# Side-chain swaps in a minibinder against a dual specificity phosphatase

The starting design is a 68-residue minibinder with three helices, set against a dual specificity protein phosphatase family protein.

Target sequence: MFVPAVAARLAAQVAPRPFRTIDQVDPNVFIGGFLAASDPGEVRRRGITRIVKMFSDDTKYPGGYHRHPGVTYAVFPALDTPEYDIRGDAVEALRFIKEGVDANERVLVHCHAGISRSSTVVLLYLMIYQGLSLDEALERLTRIRPVVAPNKGFMRHLRATDVSLRRLRQGS

Starting binder: VRFRFGFNFTDEEKEEAIRRAKEILRRVRRSRGGGSERVRRFLEELETADPEEAFELALFVVALFPVD

The predicted pose of the binder on its target:
């Protein structure tokens, strides 16, 4: 019987880079794929103590998903499809991230490949908490993690949020 | 304040955001066949939390659930 972390490390030796990498977005926030998020060496090395997991169905992944002792988790069953309304999950994820940042913790936001679902949440984080436009957030995040590509439905939500935040800044 | 929004808001703007967030959530509750427990919980928080905490939630709601 394999321990899930051991199985994840074995798979990481051959998996495409997005699954097995964690990238630092800012002093407190990280983004990555599920293999990296299951790797106790990576999580410990990065000092990560909070994890946002943007999917919940572990049965489709060889070796399962390893939860690390001492790490606080928020799990959201988001689908990577244009029709999935990620907004409610994102509100709760952003609040969980803020809790961690306010406590000076290091927070990992991940999904399966670290391309679409986790990217959407991190872009919202950059737009709301750092005041970036969507274009600025995309430029910054894709420089850090080139594979970032929210699906077209998530992009539609991000563009609508960009407009909404501009209106809020203008106030009147 | 350890973590700041990327925006500066007056107290009046914060109150308006809270009011708008409540309106949005009430509409979501009605249109989705009776609100989810998440929507009900958010509404209760907007009603009962300290103004700064309520504004933070309100900002997320207004930002992510725009009218248009």
């Amino acid at each position: 019987m394999f321990v899930p972390a051991v199985a994840a490390r074995l798979a990481a030796q051959v998996a495409p880079r997005p699954f097995r990498t964690i990238d630092q977005v800012d002093p407190n926030v990280f983004i990555g794929g599920f293999l990296a998020a299951s790797d106790p060496g990576e999580v410990r090395r990065r000092g990560i103590t909070r994890i946002v997991k943007m999917f919940s169905d572990d049965t489709k992944y060889p070796g399962g998903y390893h939860r690390h002792p001492g790490v606080t988790y928020a799990v959201f069953p988001a689908l990577d499809t244009p029709e999935y309304d990620i907004r409610g999950d994102a509100v709760e994820a952003l609040r969980f991230i803020k809790e961690g940042v306010d406590a000076n913790e290091r927070v990992l936001v991940h999904c399966h490949a670290g391309i679409s679902r986790s990217s959407t949440v991190v872009l919202l984080y950059l737009m709301i908490y750092q005041g970036l436009s969507l274009d600025e957030a995309l430029e910054r995040l894709t420089r850090i993690r080139p594979v970032v590509a929210p699906n077209k439905g998530f992009m539609r939500h991000l563009r609508a949020t960009d407009v909404s935040l501009r209106r809020l800044r203008q106030g009147s | 304040v350890r973590f700041r929004f990327g925006f500066n808001f007056t107290d009046e703007e914060k109150e308006e955001a809270i009011r708008r967030a409540k309106e949005i959530l009430r509409r979501v509750r009605r249109s989705r066949g009776g609100g989810s427990e998440r929507v009900r919980r958010f509404l209760e928080e907007l009603e009962t939390a300290d103004p700064e905490e309520a504004f933070e939630l309100a900002l997320f709601v207004v930002a992510l659930f725009p009218v248009d």

Binder helix 3 lays F60 and L64 on a hydrophobic patch that includes target V91, L94, L124 and I128. Helix 2 rests F42 against target V91 and E92, amid salt bridges to D89, E92 and R95, while the binder's N-terminal loop lies over target Y129.

All structures and outcomes here are computed predictions, with no experiment to confirm them. Each trial alters the template, meaning the best design so far, and every swap is in the binder.

## Trial 1: F3I and E13R

Q: What do F3I in the N-terminal loop and E13R in helix 1 do?

A: The modelled interaction gets stronger. I3 keeps target V101 and Y129, gives up K98 and Y125, and adds a backbone hydrogen bond to D102. Where E13 only grazed target G171, the longer R13 hydrogen-bonds to its backbone and touches S172. Either swap could be responsible, and both enter the template.

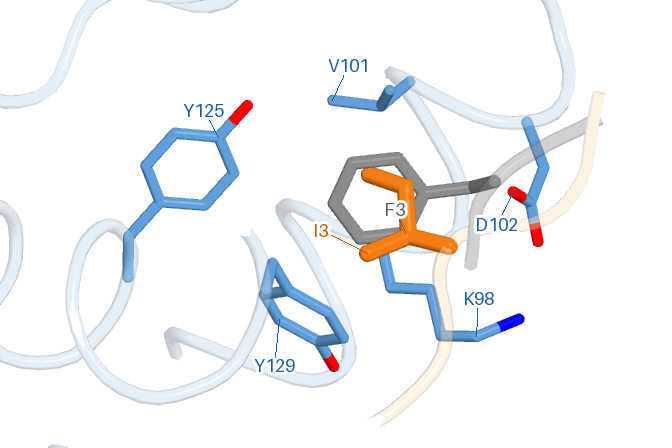
F3I, with the old side chain gray, the new one orange, and target K98, V101, D102, Y125 and Y129 blue. Dashes in these pictures mark polar contacts in a single prediction; only those that persist from model to model count as bonds in the text.

## Trial 2: R13D and P66F

Q: How does R13D fare with P66F in the C-terminal loop?

A: The pair is computed to be unfavorable. The short D13 loses the hydrogen bond to target G171, a plausible cost, while F66 trades target A160 for R167. The template stands.

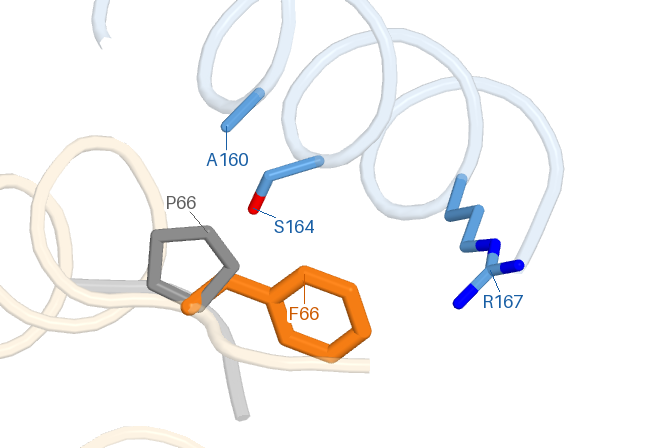
P66F beside target A160, S164 and R167.

## Trial 3: E56D and A63S

Q: What follows from E56D and A63S, both in helix 3?

A: The modelled interaction is about unchanged, so neither is kept. D56 preserves the salt bridge to target K98, and S63 retains alanine's contacts with target T161 and L165. Similar side chains apparently do similar jobs here.

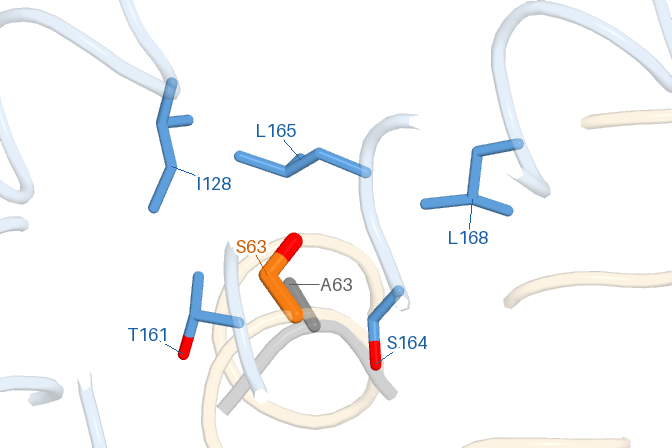
A63S near target T161, S164 and L165.

## Trial 4: F42V and E45D

Q: What happens when helix 2 takes F42V and E45D?

A: The modelled interaction gets far weaker, and the template stays. No reliable pose emerges. Shorter side chains may fail to reproduce F42's packing on target V91 and E92, or E45's salt bridge to target R95.

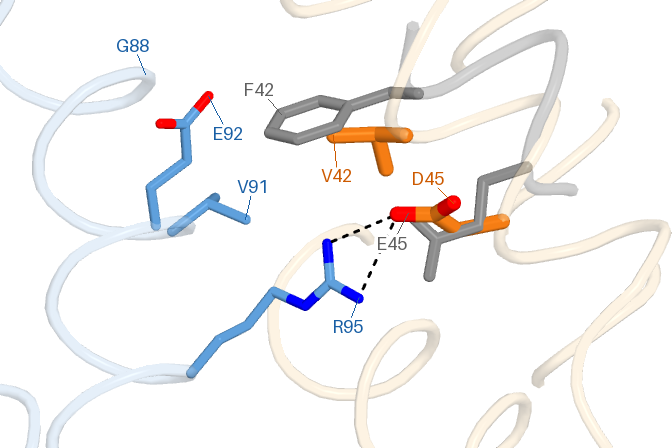
F42V and E45D with target G88, V91, E92 and R95.

## Trial 5: R2S and R13E

Q: What is the effect of R2S, near the N-terminus, with R13E?

A: These swaps are computed to be unfavorable and are dropped. Neither new residue holds a steady target contact. R2 only brushed target D102, whereas R13 engaged G171 and S172, so position 13 is the likelier cause.

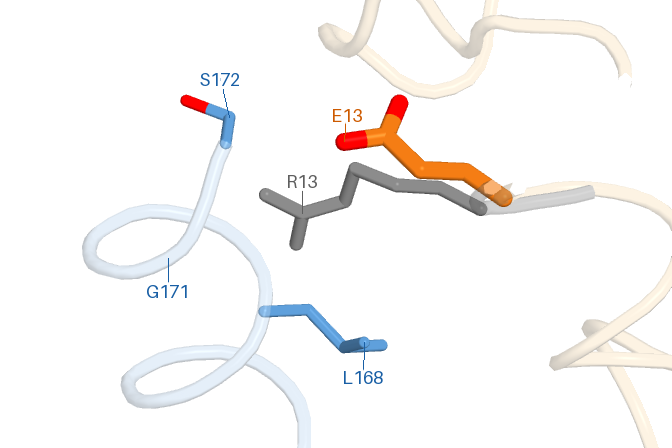
R13E near target L168, G171 and S172.

## Trial 6: I3F and L57I

Q: How does the design respond to I3F with L57I in helix 3?

A: A far weaker modelled interaction results, and both are discarded. The binder has no dependable placement. Since the starting design accommodated F3, suspicion falls on I57, whose branch near the backbone may disturb the helix or the packing L57 had on target R95.

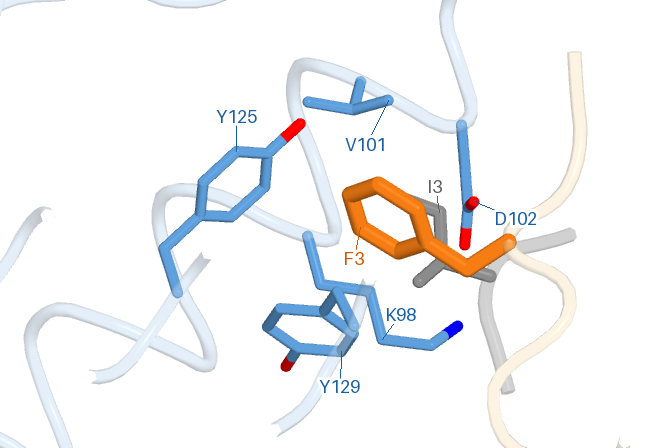
I3F among target K98, V101, D102 and Y129.

## Trial 7: R41N and L64A

Q: What comes of R41N in helix 2 and L64A in helix 3?

A: The modelled interaction gets weaker. N41 loses the salt bridge to target E92. A64 still touches target R87 but no longer reaches A90, V91 or L124, and the binder shifts, perhaps because a hydrophobic anchor is gone. Neither swap is kept.

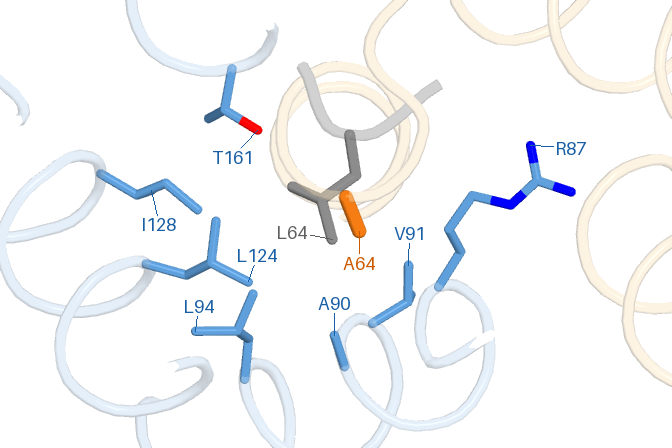
L64A facing target R87, A90, V91 and L124.

## Trial 8: L57F and L64W

Q: What if two leucines turn aromatic, through L57F and L64W?

A: This is computed to be highly unfavorable, and the template keeps its leucines. With no trustworthy pose, crowding against target R95 or around A90 and L124 is only a guess.

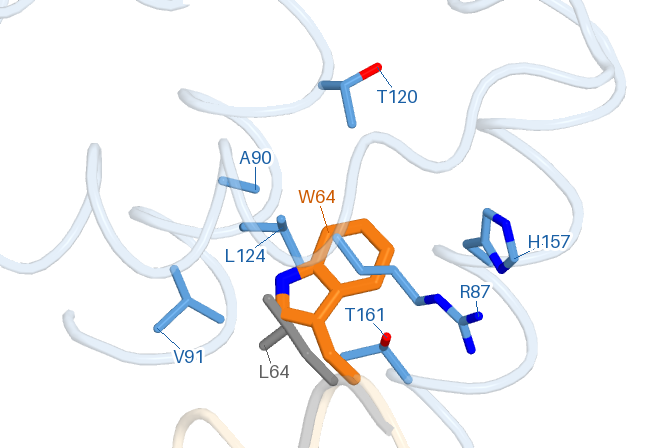
L64W with target R87, A90, V91 and L124.

## Trial 9: R38L and E45D

Q: How do R38L and E45D in helix 2 compare with the template?

A: They make the modelled interaction weaker and are set aside. L38 touches target G88 but cannot form arginine's salt bridges to D89 and E92. D45 still pairs with target R95, which suggests that R38L is the main cost here, and F42V in trial 4.

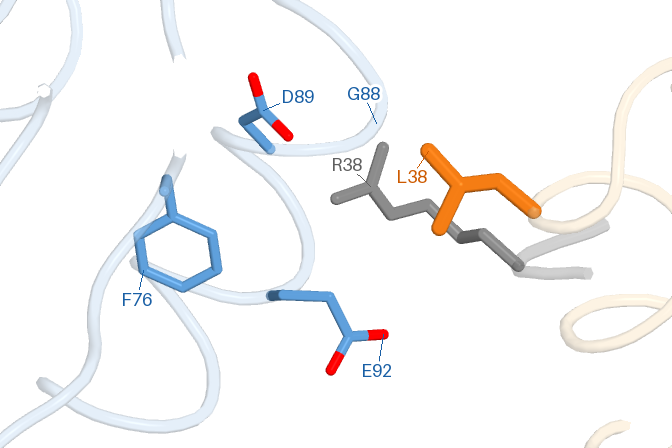
R38L beside target G88, D89 and E92.

## Trial 10: R13M and L57M

Q: What do two methionines, R13M and L57M, bring?

A: The modelled interaction becomes far weaker, so the template holds. No convincing pose remains to explain why. Other replacements of R13 leave the binder docked, whereas no variant altering L57 does, hinting that leucine's shape matters against target R95.

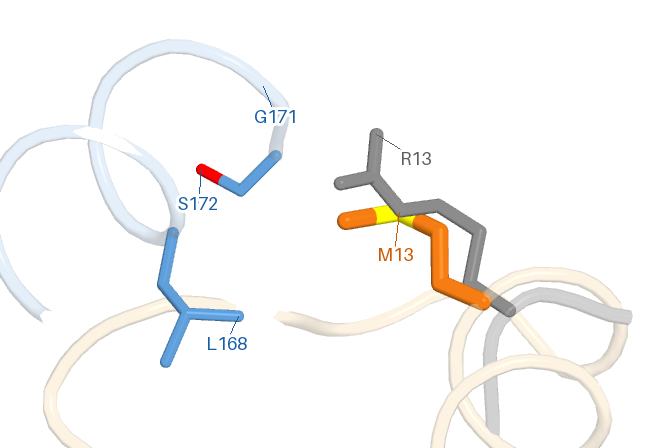
R13M laid onto the template's pose, near target L168, G171 and S172.

## Trial 11: F42W and L59V

Q: Where do F42W in helix 2 and L59V in helix 3 lead?

A: The pair is computed to be favorable and joins the template. W42 keeps target V91 and E92, reaches G88, and hydrogen-bonds to E92, as an indole NH can and a phenyl ring cannot. Position 59 has no steady target contact before or after, so tryptophan probably contributes more, even though binder R38 loses its salt bridge to E92.

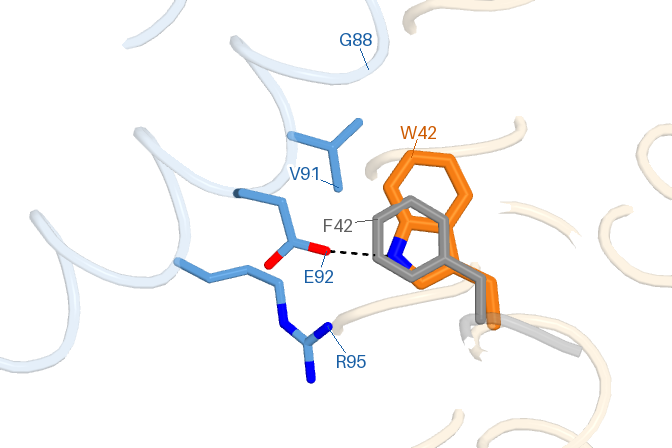
F42W against target G88, V91, E92 and R95.

## Trial 12: R38N and E56F

Q: What results from removing two charges with R38N and E56F?

A: The modelled interaction gets weaker, and neither stays. N38 loses the salt bridge to target D89, while F56 lies against target K98 without pairing with its charge. Either loss could matter.

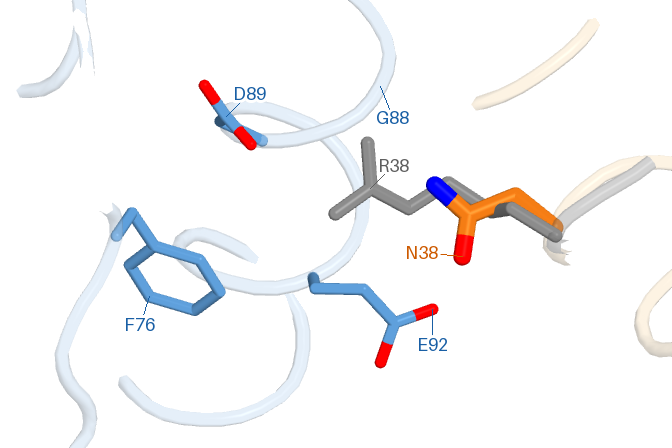
R38N near target G88, D89 and E92.

## Trial 13: R38H and F60Y

Q: How does R38H fare alongside F60Y in helix 3?

A: The pair is computed to be roughly neutral, leaving the template as it is. H38 touches target G88 without bridging to D89. Y60 keeps phenylalanine's packing and adds a hydrogen bond to target Y129. The effects may cancel, or that bridge may matter little.

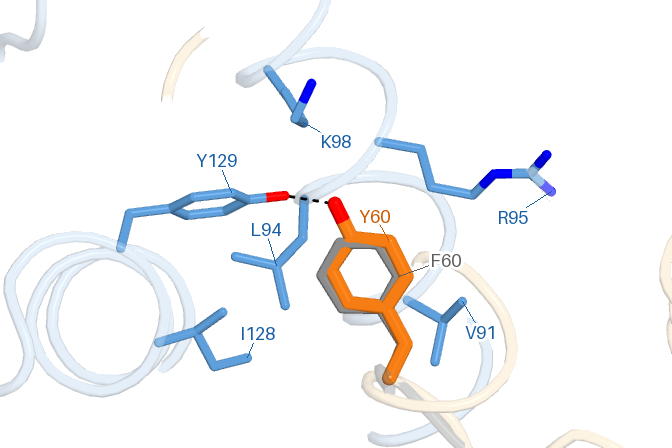
F60Y among target V91, L94, R95, I128 and Y129.

## Trial 14: F5L and L64K

Q: What happens with F5L in the N-terminal loop and L64K?

A: The modelled interaction gets far weaker, and both are dropped. The binder finds no reliable pose. Lysine would put a charge where L64 meets nonpolar target A90 and L124, a likely penalty, though losing F5's ring from target I128 and Y129 may contribute.

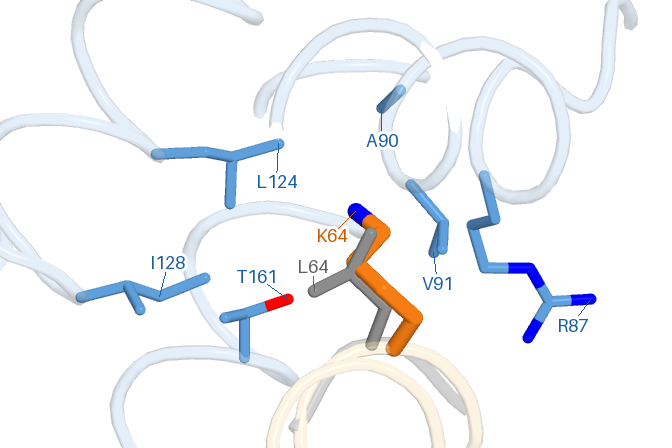
L64K facing target R87, A90, V91 and L124.

## Trial 15: R2W and F65D

Q: What do R2W and F65D, at opposite ends of the binder, do?

A: They are computed to be highly unfavorable and are not kept. W2 loses arginine's contact with target D102. D65 makes a backbone hydrogen bond to target R87 in place of F65's packing. Covering that arginine with a ring may be worth more than offering it an opposite charge, although neither swap is tested alone.

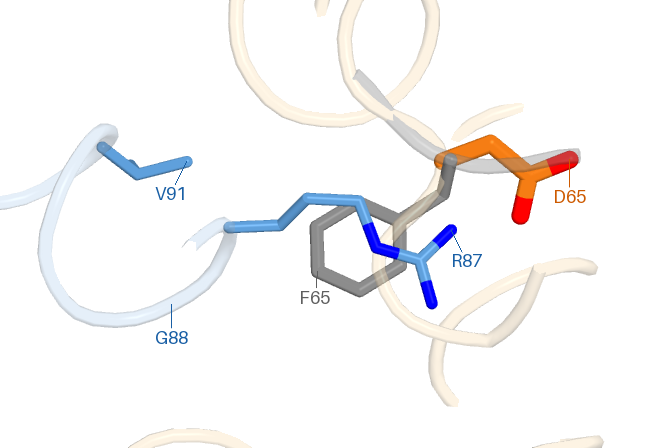
F65D beside target R87, G88 and V91.

## Trial 16: R32G and R38K

Q: What follows from R32G in helix 1 with R38K?

A: The modelled interaction stays about level, and the template is retained. K38 preserves the salt bridge to target D89. G32 gives up a bridge to target D85 but also removes a positive charge near R87, possibly an even trade.

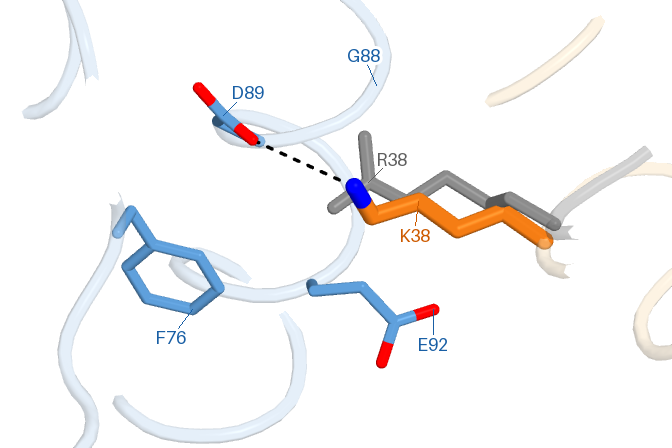
R38K with target G88, D89 and E92.

## Trial 17: F60L and V62I

Q: How does helix 3 take F60L and V62I?

A: The modelled interaction gets stronger, and both enter the template. L60 releases target Y129 but keeps V91, L94, R95 and I128. I62 exchanges packing on target L168 for a backbone hydrogen bond to S164, while binder V59 now meets L168. The helix may seat better, but the credit cannot be divided.

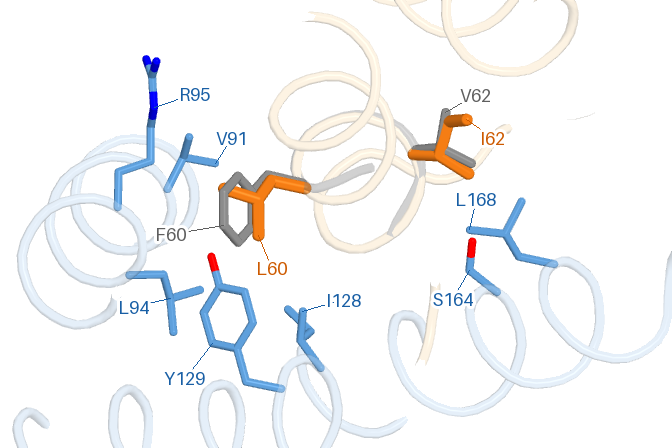
F60L and V62I among target V91, L94, R95, I128, Y129, S164 and L168.

## The design with F3I, E13R, F42W, L59V, F60L and V62I

The best design overall carries these six swaps. Its modelled interaction is far stronger than the starting design's, and its interface is predicted with confidence.

Final binder: VRIRFGFNFTDERKEEAIRRAKEILRRVRRSRGGGSERVRRWLEELETADPEEAFELAVLVIALFPVD

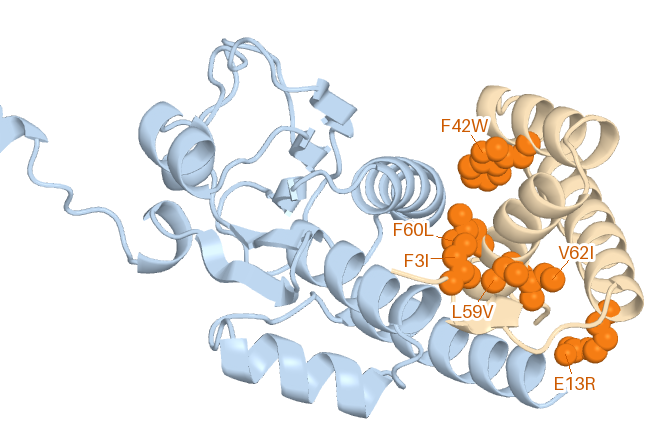
The final complex, with the target pale blue, the binder pale orange and side chains that differ from the start as orange spheres.

## What this target wants

The predictions favor a hydrophobic face on binder helix 3, with leucines at 57, 60 and 64 covering target A90, V91, L94, R95, L124 and I128. Beside it, they favor binder W42 against target G88, V91 and E92, and retaining the rings of binder F5 and F65 over target Y129 and R87, respectively.

At the rim, the favored designs place binder I3 against target Y129 and binder R13 by the target's C-terminal backbone. They also match charges, with basic residues at binder 38 and 41 for target D89 and E92, and acidic ones at binder 45 and 56 for target R95 and K98, although H38 is tolerated alongside Y60.

Because swaps come in pairs, these preferences are inferences. Within that limit, the predictions argue against replacing binder L57, making 64 tiny, bulky or charged, shrinking 42, or placing an acid at 13 or 65.